The target is a desulfoferrodoxin ferrous iron-binding domain-containing protein from Actinomycetota: MEVQTATDPAKLTETEEKHIPIIEIEGTEVVVKIGKKAHPMEEDHFIEWIELYQNSHLLSRKNLRPGRKPETLFHLRGEEGSLYAIAFCNKHGAWQSEEIF

The starting binder is a nanobody: QVQLQESGGGLVQPGGSLRLSCAASGLTFSFYLMGWFRQAPGKEREFVAMIRPRGGRTDYADSVKGRFTISRDNGKNTVYLQMDSLKPEDTAVYYCAASNIVSAALFILGEKLSWGQGTQVTVSS

Predicted complex (target, then binder):
């Protein structure tokens, strides 16, 4: 599966603003929101799932439904290690956050 | 509660150098996006530099590229701004900023940041 990333994380395009996952960290809890501007969550156009990877291993996948916020909570296995998130839009494919090393 | 304490400001001649430090507490420092903003008299606070969690990618305002260098020491919970080739237009109060939201775009806009108290930098003959 091809995974899309921001061309310049400091200057997102309109499409990137709605798709690039945003990671918010509080200790061992992580909220991932899609994206800087909330993505539509409509029946025919929504974020189907969000994955979080810790140390390059899938921590979990959270499935989303239309009508809900395009965000979810994950619990880390410790505060160490790399992190990145992937979100899948049913119209625009998969999008990955910056990797936090 | 996140606390940020800047130091290292002062008076310097044009062409001179200063190194600012920002000590951070009340946070898991290695997970924070850290950076610097500045505010000159009569102007809005503007982005200067940022460094990703754990010392990853950096970004700079165009006006300071090649002259300023941001770095971090995660063992000391401290972020630094090395300022070289200083100009009178660099005169400002410099603020340390931090965010647990890992987004360069939001950081540059100054949204949802924790702020220090500021340290004065004056570049004058």
């Amino acid at each position: 599966m091809e995974v899309q990333t921001a061309t310049d994380p400091a200057k997102l395009t309109e499409t990137e603003e709605k798709h690039i996952p945003i990671i918010e960290i509080e200790g061992t809890e992580v909220v991932v929101k899609i994206g800087k501007k909330a993505h539509p969550m409509e029946e025919d156009h929504f974020i189907e799932w969000i994955e979080l990877y810790q140390n390059s291993h899938l921590l979990s996948r959270k499935n989303l439904r239309p009508g809900r916020k395009p965000e979810t909570l994950f619990h880390l296995r410790g505060e160490e290690g790399s992190l990145y998130a992937i979100a899948f839009c049913n119209k625009h494919g998969a999008w990955q956050s910056e990797e936090i090393f | 509660q996140v606390q940020l304490q800047e130091s290292g400001g002062g008076l310097v001649q044009p062409g001179g150098s200063l190194r600012l430090s920002c000590a951070a507490s009340g946070l898991t420092f290695s997970f924070y996006l850290m950076g610097w903003f500045r505010q000159a008299p009569g102007k809005e606070r503007e982005f200067v530099a940022m460094i990703r969690p754990r010392g990853g990618r950096t970004d700079y305002a165009d006006s300071v590229k090649g002259r300023f260098t941001i770095s971090r020491d995660n063992g000391k919970n401290t972020v630094y701004l090395q300022m070289d080739s200083l100009k009178p237009e660099d005169t400002a109060v410099y603020y340390c900023a931090a965010s647990n939201i890992v987004s360069a775009a939001l950081f540059i806009l100054g949204e949802k940041l924790s702020w220090g108290q500021g340290t004065q930098v004056t570049v004058s003959s």

The site spans the target's Ile22–Ile25 strand and loops around Pro9, Lys36, Glu79 and Ile100. The nanobody's CDR3 runs along the strand, with CDR1 and CDR2 alongside. Numbering is sequential in each chain rather than by an antibody scheme, and every mutation is in the binder. All structures and binding effects here are predicted by computation, and none is measured.

What does p.Leu109Ala do to the starting design, where this CDR3 leucine only grazes the target's Lys36?

Result: Predicted affinity is essentially unchanged, so the start remains the running best. Ala109 makes no lasting contact, suggesting that the leucine contributes little.

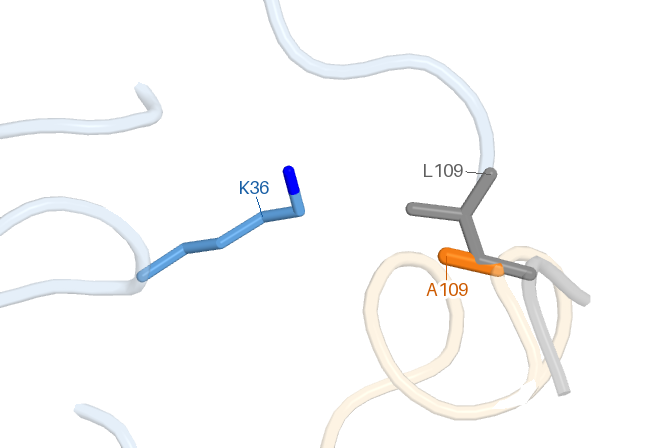
p.Leu109Ala near target Lys36, with the old side chain gray, the new one orange and target residues blue. The close-ups each come from a single predicted structure, whose polar contacts are dashed; a bond that most other predictions lack is treated as absent in the text.

How does p.Thr28Lys + p.Arg57His + p.Leu106Asp fare? Thr28 brushes target Glu79, Arg57 forms a salt bridge with target Asp8 and rests on Pro9, and Leu106 lies against target Lys36.

Result: The mutant scores far below the running best and cannot be placed reliably. Losing a salt bridge and a nonpolar contact could both matter, but the effects cannot be separated.

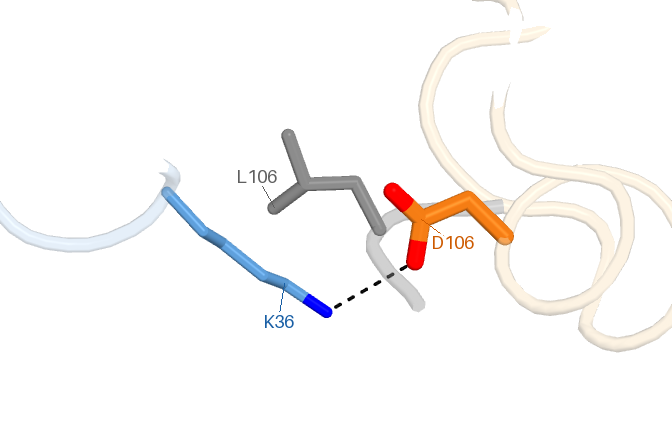
p.Leu106Asp beside target Lys36.

What follows from p.Asn100Arg + p.Ile101Thr + p.Ala105Leu in CDR3? On the target, Asn100 hydrogen-bonds to Glu26 and the Ile25 backbone, Ile101 touches Glu24, and Ala105 sits against Leu12 and Lys36.

Result: Predicted affinity decreases sharply, and the binding mode becomes uncertain. Larger side chains at binder positions 100 and 105 may crowd a closely fitted loop.

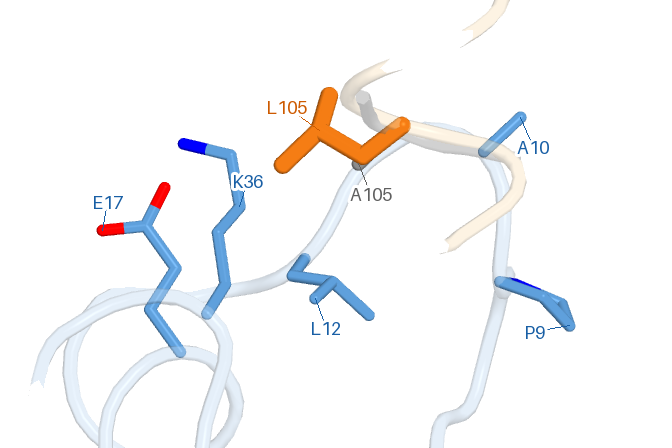
p.Ala105Leu laid onto the earlier pose, with target Pro9, Leu12 and Lys36.

What if p.Leu109Ser puts a polar group in place of the leucine that skims target Lys36?

Result: The mutant scores level with the running best. Serine, like alanine, finds no stable partner, so this position appears peripheral.

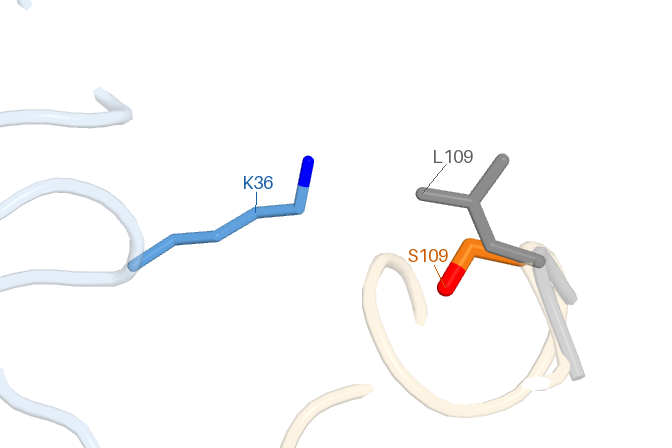
p.Leu109Ser near target Lys36.

What is the effect of p.Val102Tyr? Val102 pairs its backbone with target Ile23 and leans its side chain on target Ile100.

Result: The change is computed to be neutral and is not kept. Tyr102 preserves the pairing and spreads over target Ile23, Ile25 and Ile100, while binder Arg54 loses its hydrogen bond to target Phe101. The gain and loss may cancel.

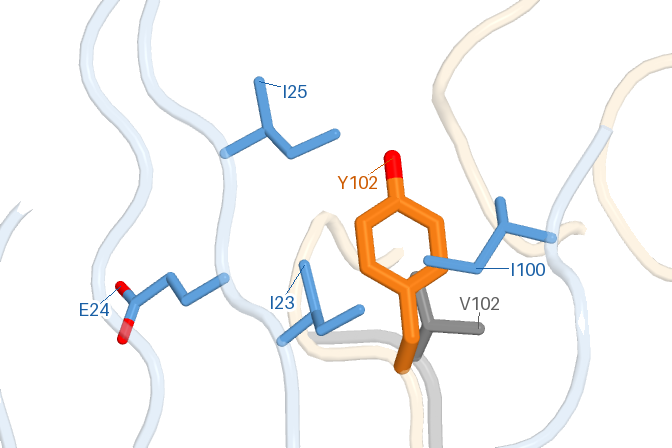
p.Val102Tyr among target Ile23, Ile25 and Ile100.

How does the complex respond to p.Arg52Lys + p.Asn100Asp? Arg52 in CDR2 forms a salt bridge with target Glu98, and Asn100 bonds to target Ile25 and Glu26.

Result: The pair is predicted to destabilize the complex severely, leaving no trustworthy pose. Aspartate cannot donate hydrogen bonds as asparagine's amide does, and it brings negative charge near target Glu24 and Glu26. That is a plausible cause, though Lys52 may contribute.

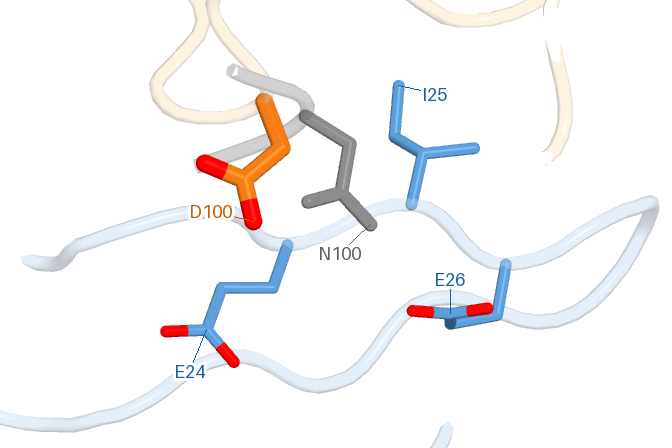
p.Asn100Asp beside target Glu24, Ile25 and Glu26.

What happens with p.Arg54Lys? This CDR2 arginine hydrogen-bonds to the backbones of target Gly81 and Phe101 and rests against the latter.

Result: The mutant underperforms in silico. Lys54 keeps the bond to Gly81 and adds a salt bridge to target Glu80, but loses the bond to Phe101. Arginine's broad guanidinium group probably suits these backbone oxygens better than a single amine does.

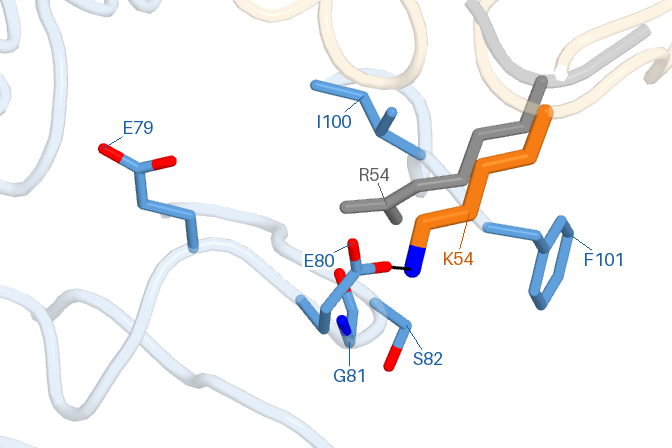
p.Arg54Lys with target Glu80, Gly81 and Phe101.

How does p.Arg52Phe + p.Leu109Ser compare? Arg52 lies along target Glu98 in a salt bridge, and Leu109 just reaches target Lys36.

Result: Predicted affinity increases, and this mutant becomes the running best. Phe52 still lies against Glu98, the backbone of binder Ala104 now hydrogen-bonds to that glutamate, and binder Val102 reaches target Ile23. Since p.Leu109Ser alone is neutral, Phe52 is the likely cause, perhaps by letting CDR3 settle closer.

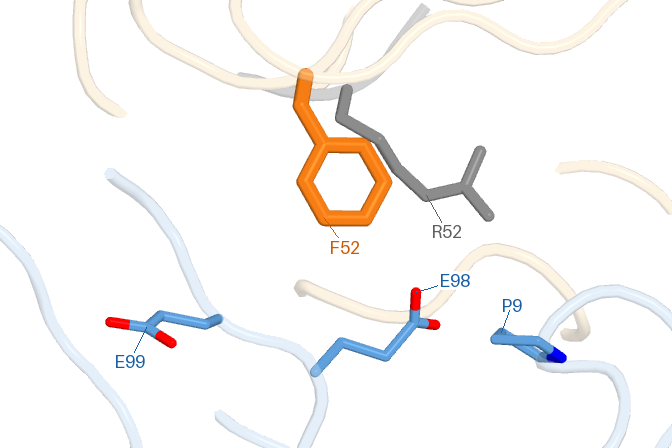
p.Arg52Phe with target Pro9, Glu98 and Glu99.

What comes of p.Phe31Met + p.Ser103Asp? Phe31 in CDR1 nestles among target Ile25, Leu76, Glu79 and Leu83, and Ser103 touches target Ile22.

Result: The combination is computed to be highly unfavorable, with no dependable placement. A charge pressed against isoleucine could be costly, although the loss of the ring is not tested separately.

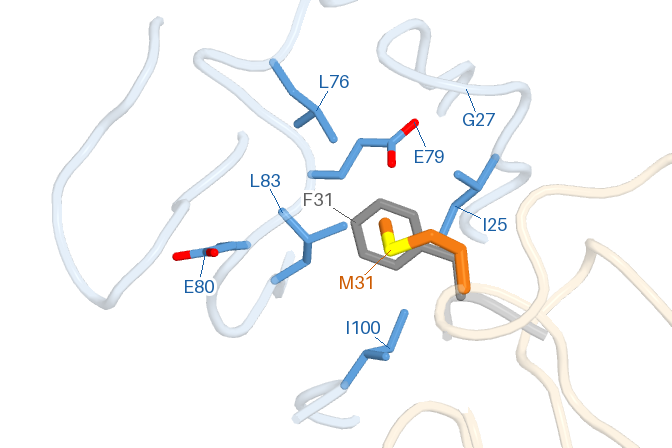
p.Phe31Met amid target Ile25, Leu76, Glu79 and Leu83.

What does p.Val102Leu do on this background, where the valine contacts target Ile23 and Ile100?

Result: It scores well below the running best, by a wide margin. Leu102 keeps the backbone pairing but shifts its side-chain contact from Ile23 to target Ile25. Binder Phe52 moves against target Ile100, and binder Arg54 loses its bond to target Gly81. With these neighbors, leucine's shape seems to disturb the surrounding fit.

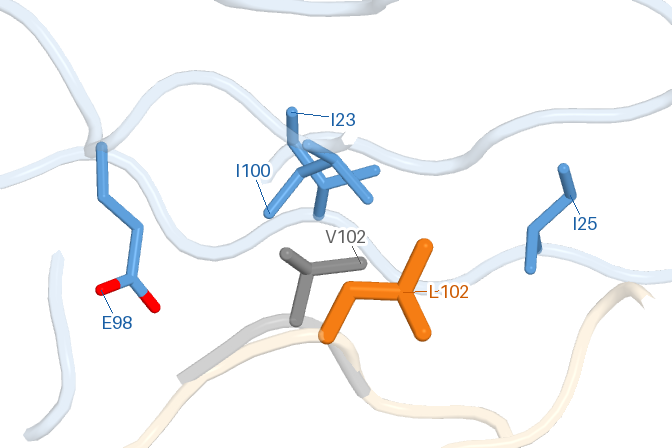
p.Val102Leu with target Ile23, Ile25 and Ile100.

What about p.Leu106Tyr, at a CDR3 leucine that lies against target Lys36?

Result: The mutation is predicted to stabilize the complex and joins the running best. Tyr106 touches target Ile22 as well as Lys36. Its flat ring probably covers the isoleucine and the lysine's hydrocarbon stem together.

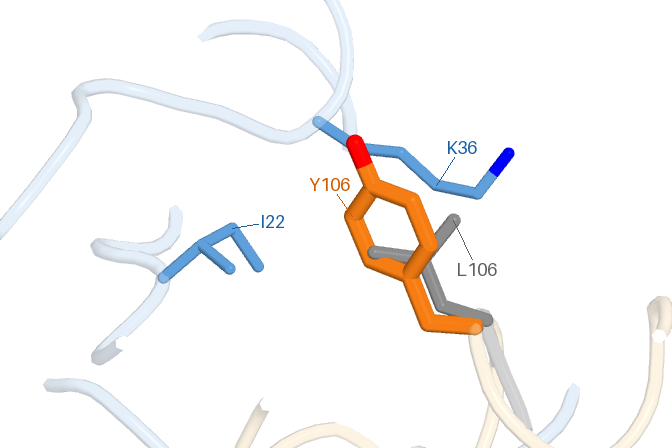
p.Leu106Tyr with target Ile22 and Lys36.

How does p.Val102Leu + p.Ala105Ser perform? Val102 now contacts target Ile23, Glu98 and Ile100, while Ala105 pairs its backbone with target Pro9 and touches Leu12.

Result: It underperforms badly in silico. Leu102 reaches target Ile25 and Ser105 adds target Ala10, but binder Phe31 slips off target Glu80 and Leu83, and binder Phe52 again meets target Ile100. Leucine may be competing with the two rings for space.

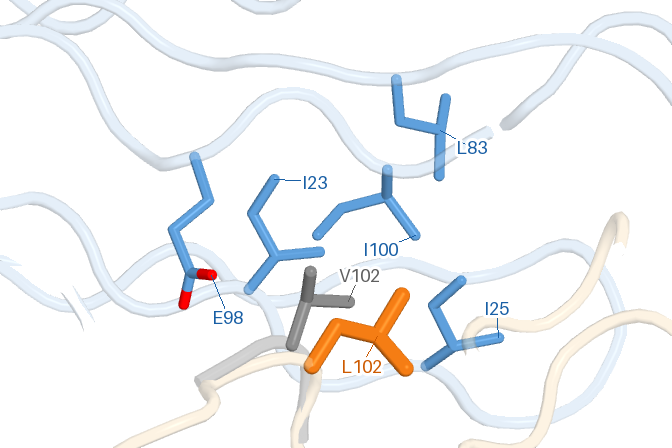
p.Val102Leu with target Ile23, Ile25, Leu83 and Ile100.

What is the outcome of p.Phe31Lys + p.Ala105Ser? Phe31 touches target Ile25, Leu76, Glu79, Glu80 and Leu83, and Ala105 sits by target Pro9 and Leu12.

Result: Predicted affinity decreases. Lys31 retains only a hydrogen bond to the backbone of target Glu79, and Ser105 bonds to target Lys36. These polar contacts apparently fail to repay the lost hydrophobic ones.

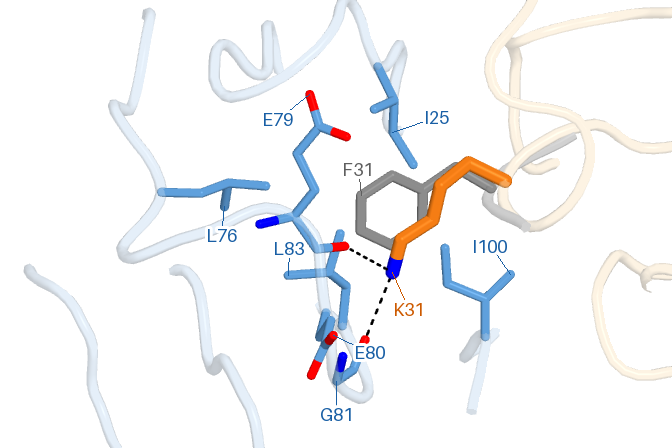
p.Phe31Lys with target Ile25, Leu76, Glu79 and Leu83.

Where does p.Tyr32Ser + p.Asn100Ser + p.Tyr106Leu land? Tyr32 has a glancing contact with target Glu26, Asn100 bonds to the target's Ile25 backbone, and Tyr106 covers target Ile22 and Lys36.

Result: It scores far below the running best, and its pose is unresolved. The mutant reverses the favorable change at binder position 106, and Ser100 may be too short to replace the amide.

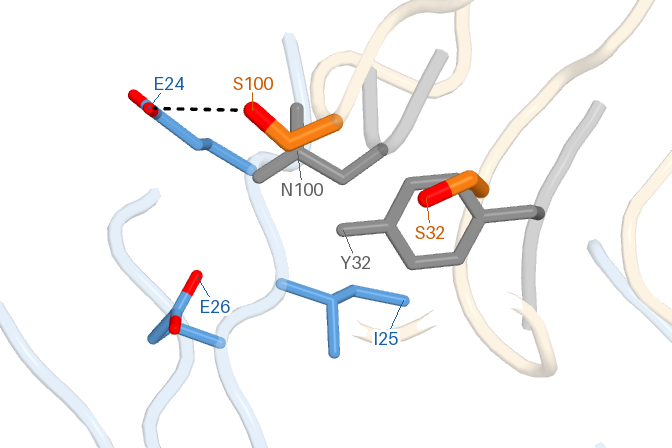
p.Asn100Ser and p.Tyr32Ser near target Glu24, Ile25 and Glu26.

What does p.Ser30Pro + p.Pro53Ala bring? Ser30 is at the fringe of target Glu79, and Pro53 rests on target Ile100.

Result: The pair is computed to be unfavorable. Neither new residue holds a contact, and binder Phe31 leaves target Leu76 and Glu79. Moving proline's backbone constraint from one loop to another may reshape both.

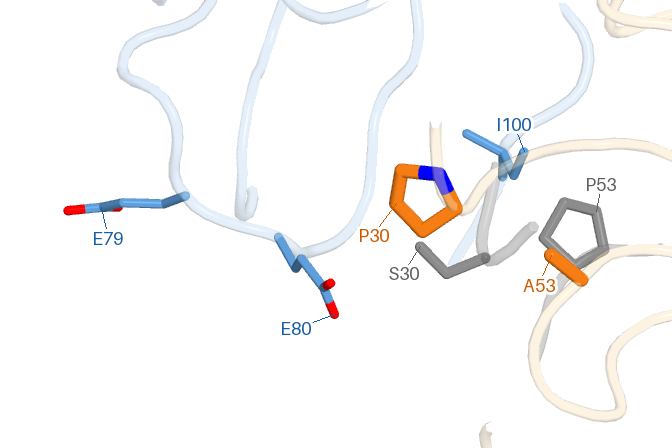
p.Pro53Ala and p.Ser30Pro with target Glu79, Glu80 and Ile100.

How does p.Phe31Lys + p.Phe52His + p.Val102Leu fare? On the target, Phe31 occupies the patch around Ile25 and Leu83, Phe52 lies against Glu98, and Val102 contacts Ile23, Glu98 and Ile100.

Result: The mutant outperforms the running best in silico and replaces it. Leu102 spans target Ile23, Ile25 and Ile100, while Lys31 touches only Ile25. His52 meets target Ile100 and Phe101 and hydrogen-bonds to the Phe101 backbone, with which binder Arg54 now pairs. Lys31 and Leu102 each appear in earlier losing mutants, so the gain probably depends on context: replacing the two phenylalanines may make room for leucine. No mutant isolates His52.

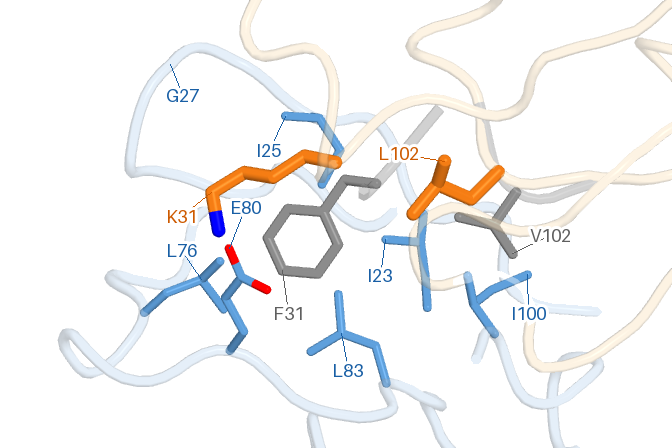
p.Phe31Lys and p.Val102Leu with target Ile23, Ile25, Leu83 and Ile100.

What follows from p.Ser30Ala + p.Pro53Leu? Ser30 now skims target Glu80, and Pro53 still rests on target Ile100.

Result: The pair is predicted to destabilize the complex strongly. Ala30 has no stable contact, while Leu53 touches both Ile100 and Phe101 of the target. The contacts do not explain the drop, though proline may be needed to shape CDR2.

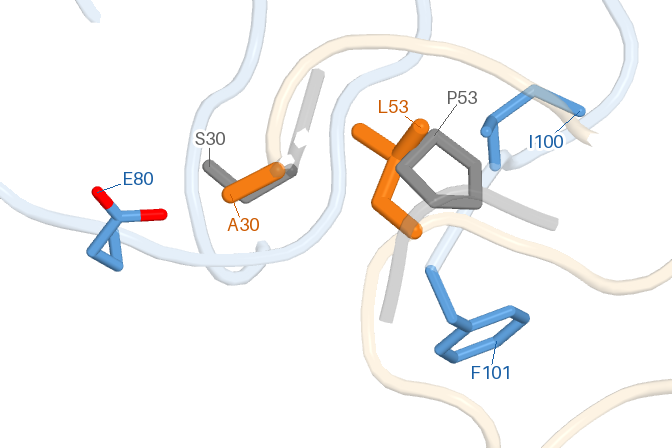
p.Pro53Leu and p.Ser30Ala with target Glu80, Ile100 and Phe101.

What is the effect of p.Ser30Arg + p.Leu102Ile + p.Ala105Ser? Ser30 borders target Glu80, Leu102 spans target Ile23, Ile25 and Ile100, and Ala105 sits by target Pro9 and Leu12.

Result: The mutant scores below the running best. Arg30 gains a salt bridge to Glu80 and Ser105 bonds to target Lys36, but Ile102's side chain reaches only Ile100, and binder His52 leaves target Ile100 and Phe101 for Glu98. The thinner hydrophobic contact likely outweighs the polar gains.

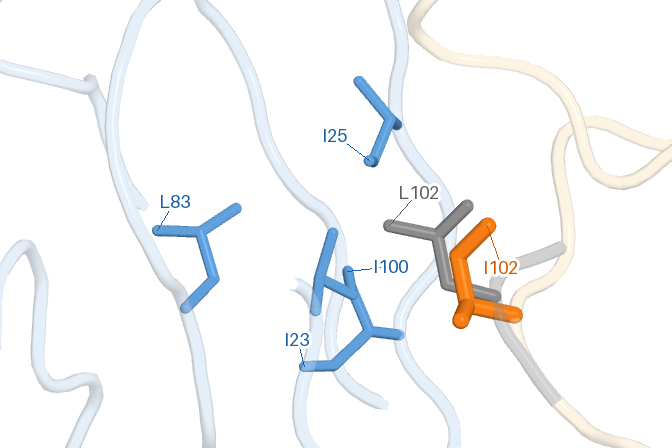
p.Leu102Ile with target Ile23, Ile25, Leu83 and Ile100.

The best design overall carries p.Phe31Lys + p.Arg52His + p.Val102Leu + p.Leu106Tyr + p.Leu109Ser. It scores far above the start, and its interface is predicted with confidence: QVQLQESGGGLVQPGGSLRLSCAASGLTFSKYLMGWFRQAPGKEREFVAMIHPRGGRTDYADSVKGRFTISRDNGKNTVYLQMDSLKPEDTAVYYCAASNILSAAYFISGEKLSWGQGTQVTVSS

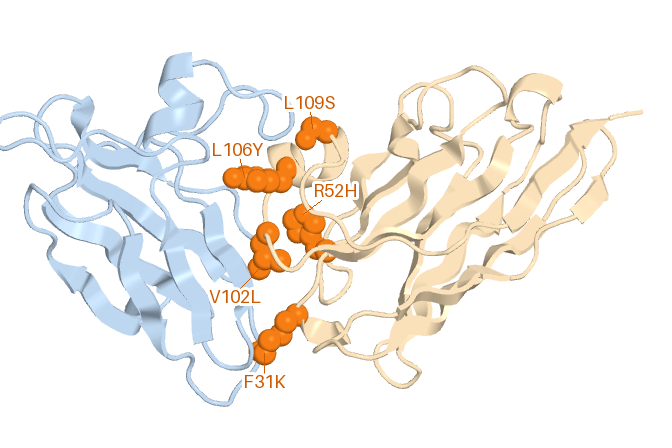
The final complex, with the target pale blue, the binder pale orange and side chains that differ from the start as orange spheres.

The predictions favor a binder whose CDR3 pairs its backbone with the target's, through binder Asn100 to target Ile25, Leu102 to Ile23 and Ala105 to Pro9. Nonpolar cover completes the fit, with an aromatic ring at binder position 106 over target Ile22 and Lys36, and a hydrophobic side chain at 102 among target Ile23, Ile25 and Ile100. Positions 31, 52 and 102 are best chosen together, since leucine at 102 is favored with Lys31 and His52 but strongly disfavored with phenylalanine at both. In CDR2, the predictions favor keeping Pro53 against target Ile100 and Arg54 against target Gly81 and Phe101, while binder position 109 tolerates small residues.

They also argue against replacing binder Asn100 or Ala105 and against aspartate at 103 or 106, although those changes are tested only in combinations. Despite the site's many acidic residues, mutants that gain a salt bridge at its edge while losing hydrophobic contact or backbone hydrogen bonds are computed to be unfavorable.